The target is a CID domain-containing protein from Bilateria.

Target sequence: MCFFHQLFSMIEMKPPISRAKMMSVTKSAIKAIKLYKHVVQLVEKFVKKCKPELKVPGLYVVDSIVRQSRHQFGVDKDVFGPRFLKNFTETFHHLYCCPEEDKTKILRVLKLWQKNGVFEMDTIQPLMDMAHRPAGTAAAEGEYVYNSSLD

Starting binder: GEEEEKLFEMLKKAIKSSELSEDIQEFFLALLEDATPSDKDVLLYVRAFLEVVESKSPLVKEVREAYEKVASQ

Nothing was measured in a lab, so every structure and effect here is a computed prediction.

With phenylalanine 27 to glycine and aspartate 41 to valine, the binder was predicted to bind less avidly. Its Phe27, on helix 2, had rested against the target's Phe8, Ile11, Leu42, Lys45, Phe46 and Lys49, while Asp41, on helix 3, had hydrogen-bonded to the target's His38. Glycine has no side chain and valine's cannot hydrogen-bond, so either could have hurt. The mutant could not be placed reliably.

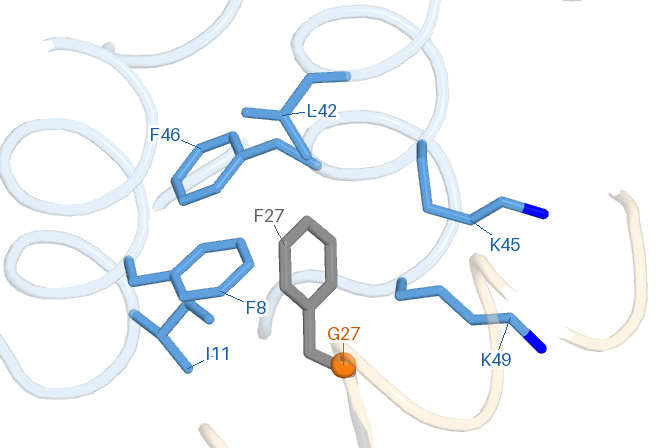
Phenylalanine 27 to glycine, overlaid on the earlier pose, with the old side chain gray, the new residue orange and target residues, including Phe8, Leu42 and Phe46, blue. In every panel, a dashed line is a polar contact in that particular model; the description keeps to bonds found in a majority of the models.

Phenylalanine 27 to histidine underperformed the starting design in the predictions, again with no dependable pose. Histidine kept a ring, but a polar one, which probably suited this largely hydrophobic patch poorly.

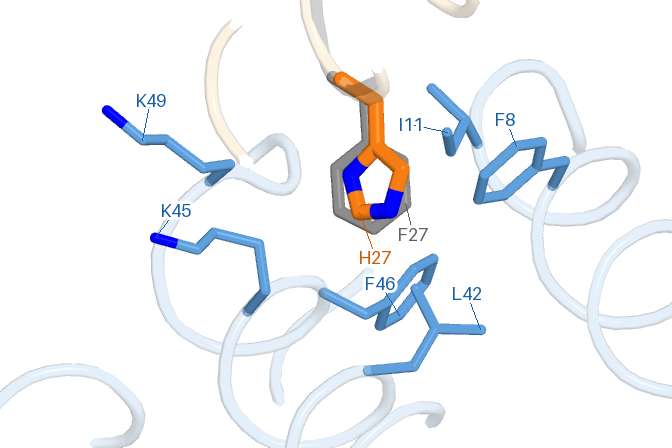
Phenylalanine 27 to histidine, overlaid on the earlier pose near target Phe8, Leu42 and Phe46.

For valine 52 to isoleucine, predicted binding was up. On helix 3, Val52 had touched the target's Phe4, His5 and Phe8, whereas Ile52 touched only His5 and Phe8. The extra carbon may have given a snugger fit against those two rings. This became the best design so far.

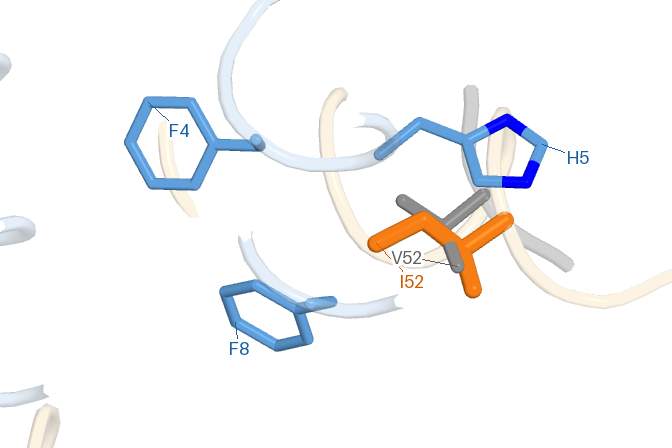
Valine 52 to isoleucine beside target Phe4, His5 and Phe8.

With serine 18 to lysine, the binder was expected to bind much less avidly. Ser18 sat in a loop with no lasting hold on the target, and the mutant's pose was uncertain, so the contacts offered no explanation.

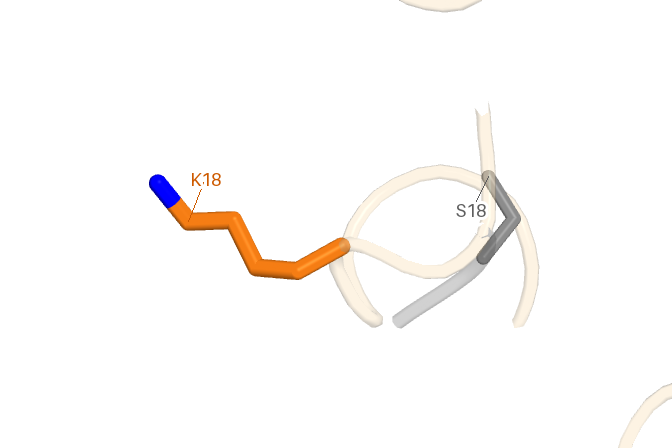
Serine 18 to lysine, overlaid on the earlier pose, with no target residue close enough to draw.

Isoleucine 15 to leucine was predicted to underperform the best design so far. Neither side chain on helix 1 steadily touched the target. Elsewhere, the binder's Ala30 gained contact with the target's Lys49, and its Tyr45 hydrogen-bonded to the target's Gln41, which left the decline unexplained.

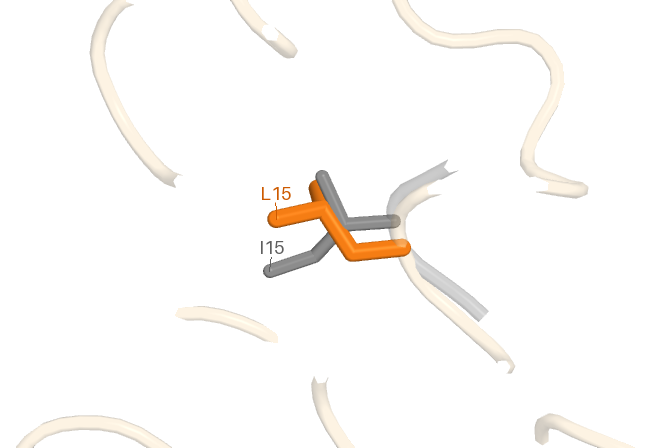
Isoleucine 15 to leucine, with no target residue in drawing range.

When isoleucine 15 to leucine was combined with serine 18 to lysine, predicted binding was sharply down. No trustworthy pose emerged, and neither original residue had a steady target contact to lose. The result resembled that of Lys18 alone.

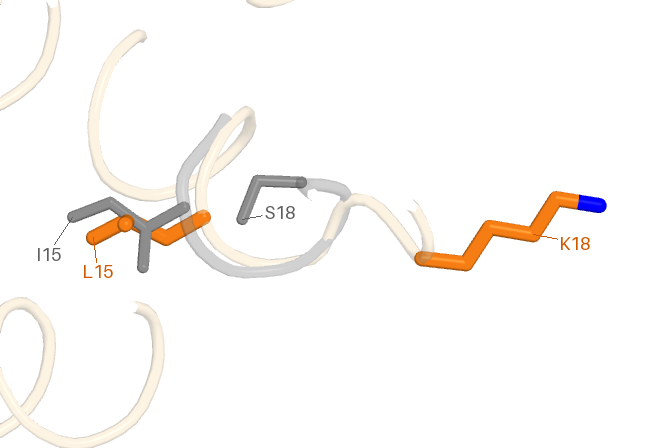
Isoleucine 15 to leucine and serine 18 to lysine, overlaid on the earlier pose, with no target residue nearby.

With leucine 31 to methionine, the modelled binder bound less avidly. Leu31, on helix 2, had leaned on the target's Leu42. Met31 also reached Phe8 and Lys45, with a backbone hydrogen bond to the latter. The binder's Ala30 gained the target's Lys49, but its Tyr45 lost the target's Phe4. The longer, more flexible side chain may have disturbed the surrounding fit.

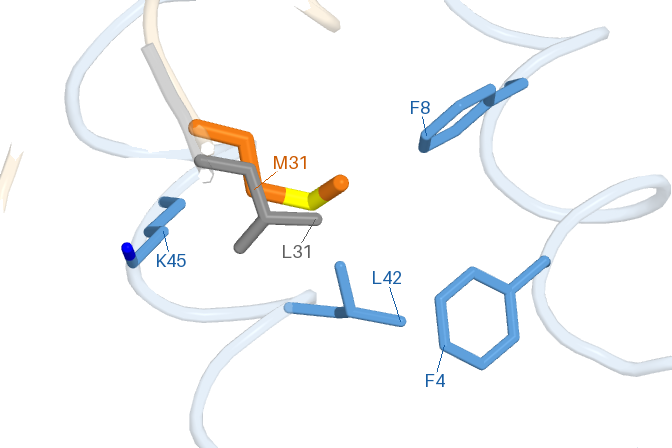
Leucine 31 to methionine among target Phe4, Phe8, Leu42 and Lys45.

Serine 17 to glutamate was predicted to perform about like the best design so far and was not kept. Neither loop residue engaged the target, which may be why the charge was tolerated, although the binder's Ile24 lost touch with the target's Ile11.

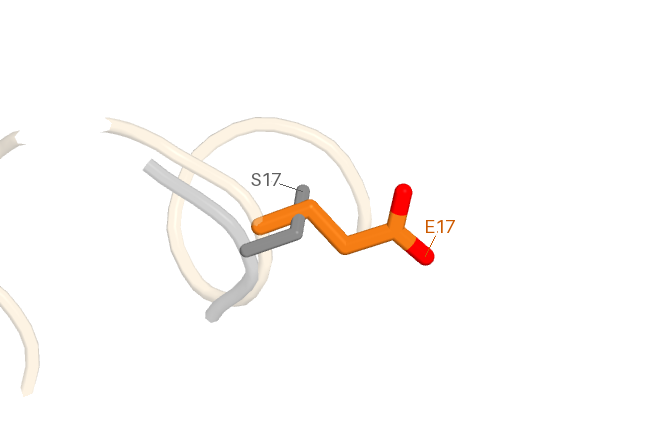
Serine 17 to glutamate, with no target residue close enough to show.

For tyrosine 45 to phenylalanine with isoleucine 52 to alanine, computed binding was far down. On helix 3, the binder's Tyr45 had lain against the target's Phe4, and Ile52 against His5 and Phe8. The mutant had no reliable pose. Alanine probably left a gap, but the missing tyrosine hydroxyl could also have mattered.

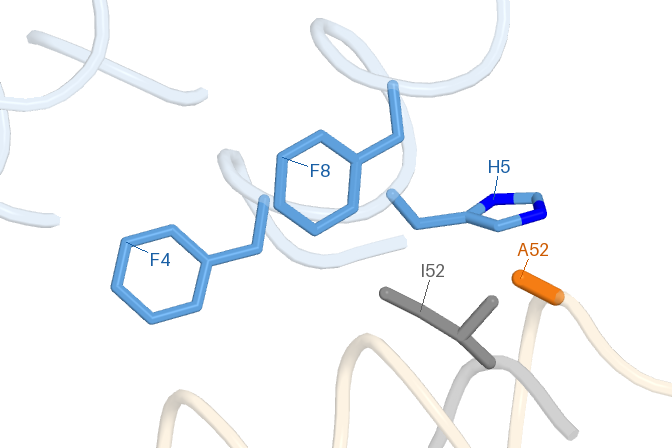
Isoleucine 52 to alanine beside target Phe4, His5 and Phe8.

With phenylalanine 28 to serine, the binder was predicted to bind far less avidly. Phe28, on helix 2, had met the target's Phe8, and without it the complex could not be modelled with confidence. A small polar residue probably could not replace that ring, either at the interface or within the binder's fold.

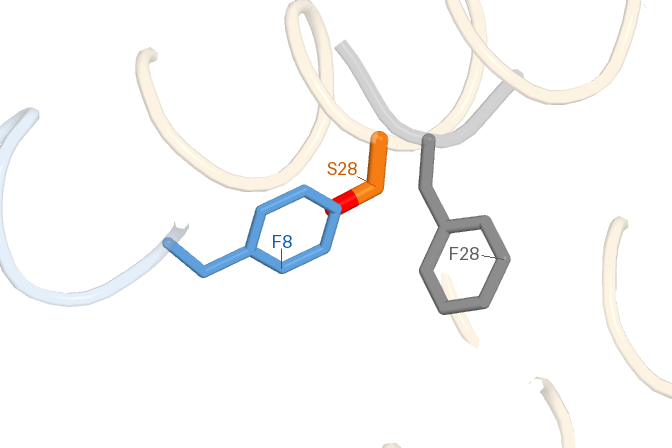
Phenylalanine 28 to serine next to target Phe8.

Serine 17 to lysine with isoleucine 24 to methionine fell far short of the best design so far in the predictions. Ser17 had made no steady contact, while Ile24, on helix 2, had touched the target's Ile11 and Glu12. With no clear pose, altered packing could not be told apart from the loop's new positive charge.

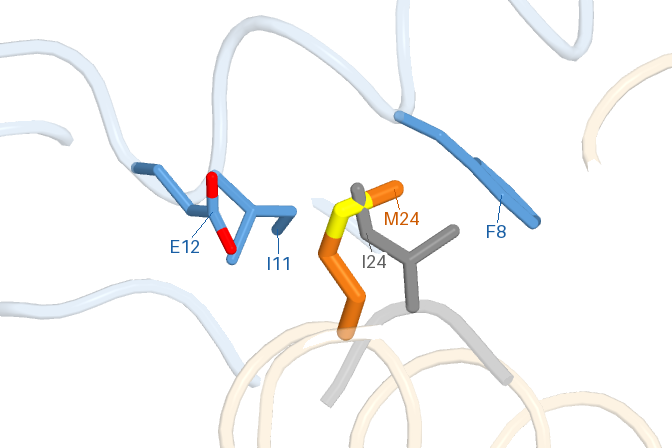
Isoleucine 24 to methionine near target Phe8, Ile11 and Glu12.

For serine 21 to asparagine with alanine 30 to glycine, predicted binding dropped steeply. The binder's loop residue Ser21 had hydrogen-bonded to the target's Glu12, and Ala30 had just grazed the target's Lys45 and Lys49. The mutant's placement was uncertain. Asparagine may have spoiled the bond's geometry, or glycine may have loosened helix 2.

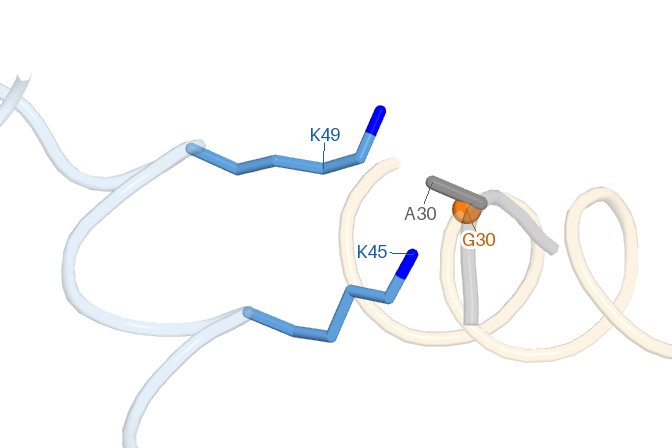
Alanine 30 to glycine beside target Lys45 and Lys49.

With phenylalanine 27 to leucine and leucine 44 to isoleucine, the binder was expected to bind much more avidly. Leu27 kept the ring's contacts except the target's Lys49, which the binder's Ala30 picked up. Ile44, on helix 3, added the target's Leu35 to its Phe4 and His38 contacts. The binder's Ile24 also shifted from Ile11 to Phe8, and its Tyr45 from Phe4 to His38. A smaller hydrophobic residue at 27 may have let the helices settle better, though this mutant alone could not divide the credit. Both mutations were carried forward.

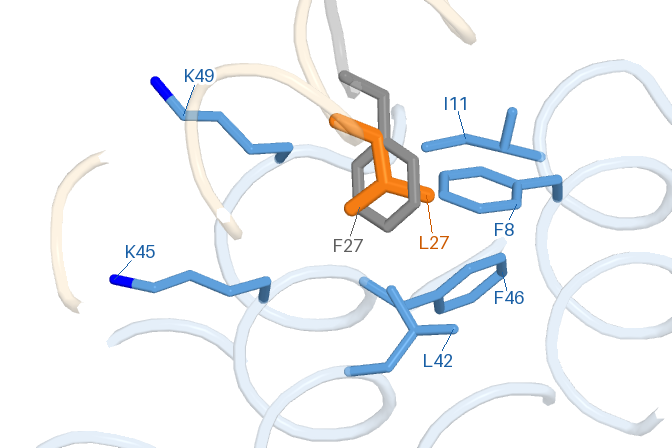
Phenylalanine 27 to leucine among target Phe8, Ile11, Leu42, Lys45, Phe46 and Lys49.

Phenylalanine 28 to leucine with isoleucine 52 to methionine was predicted to badly underperform the new best design. Leu28 still met the target's Phe8, Met52 still met His5 and Phe8, and the binder's Tyr45 regained Phe4. The contacts did not explain the drop, though side-chain shape around Phe8 may have mattered.

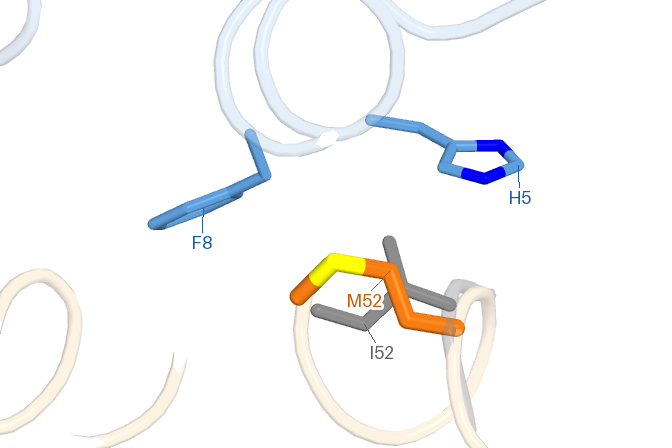
Isoleucine 52 to methionine beside target His5 and Phe8.

For leucine 27 to phenylalanine with isoleucine 44 to methionine, computed binding was sharply down. Phe27 regained the target's Lys49, and Met44 kept isoleucine's partners. However, the binder's Leu31 lost the target's Phe4, and its Tyr45 lost both His38 and a hydrogen bond to the target's Gln41, suggesting a shifted fit.

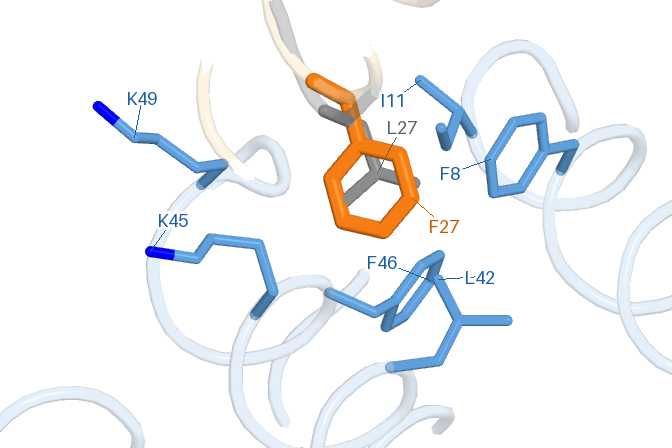
Leucine 27 to phenylalanine near target Phe8, Leu42, Phe46 and Lys49.

With leucine 27 to phenylalanine alone, the modelled binder bound far less avidly. The ring again reached the target's Lys49, but the binder's Ile24 lost Phe8, its Tyr45 lost His38, and its Leu31 traded Phe4 for the target's Lys45. This isolated leucine's advantage at 27, at least alongside Ile44. The bulkier ring probably kept its neighbours from seating well.

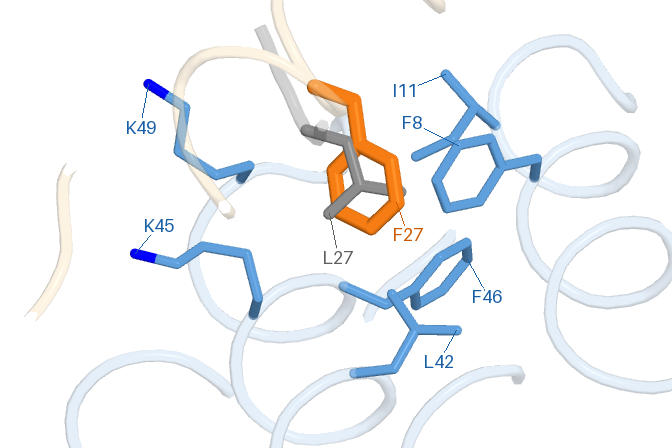
Leucine 27 to phenylalanine against target Phe8, Ile11, Leu42, Lys45, Phe46 and Lys49.

Serine 18 to lysine with isoleucine 24 to arginine was predicted to outperform the best design so far. Like serine, Lys18 made no steady target contact. Arg24 kept isoleucine's packing against the target's Phe8 and Glu12, adding a salt bridge to Glu12 and a hydrogen bond to the Phe8 backbone. The binder's Glu33 paired with the target's Lys48 and its Ala30 reached Lys45, while Ile44 lost Phe4. Arginine's greasy stem and charged tip plausibly suited this spot, and Lys18 had fared badly earlier, but Arg24 was never tried alone. Both were kept.

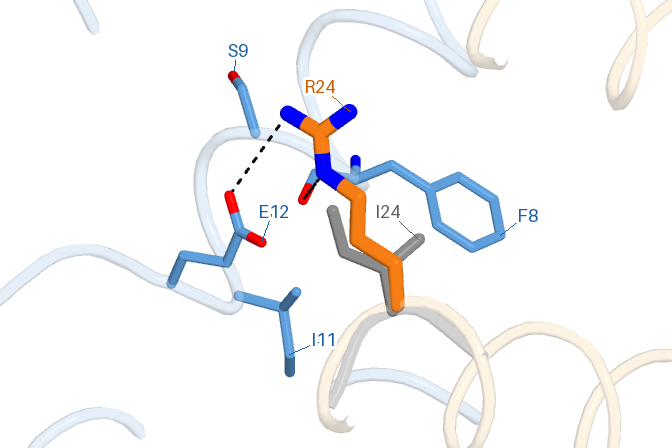
Isoleucine 24 to arginine beside target Phe8, Ser9, Ile11 and Glu12.

That mutant was the best overall, predicted to bind far better than the start through a confidently modelled interface. It carried Lys18, Arg24, Leu27, Ile44 and Ile52.

Final binder: GEEEEKLFEMLKKAIKSKELSEDRQELFLALLEDATPSDKDVLIYVRAFLEIVESKSPLVKEVREAYEKVASQ

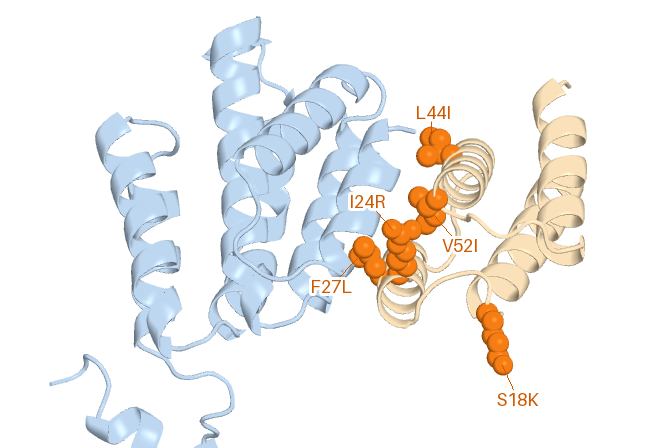
The final complex, with the target pale blue, the binder pale orange and side chains changed from the start as orange spheres.

Overall, the predictions favored well-fitted hydrophobic side chains on binder helices 2 and 3. Position 27 did best as leucine, against the target's Phe8, Ile11, Leu42, Lys45 and Phe46. The binder's Phe28 and Ile52 also covered Phe8, its Leu31 and Ala48 met Phe4, and its Ile44 lay against Leu35 and His38.

Around that core, the favored design offered complementary polar groups. The binder's Ser21 and Arg24 engaged the target's Glu12, its Asp23 and Glu33 paired with target lysines, and its Asp41 and Tyr45 hydrogen-bonded to the target's His38 and Gln41, respectively.

The predictions argued against histidine or phenylalanine at binder position 27, serine at 28, methionine at 31, leucine at 15, and Lys18 on its own. Glycine at 27 or 30, and alanine or methionine at 52, fared poorly too, but only in double mutants. Touching more target residues was no guarantee of better predicted binding.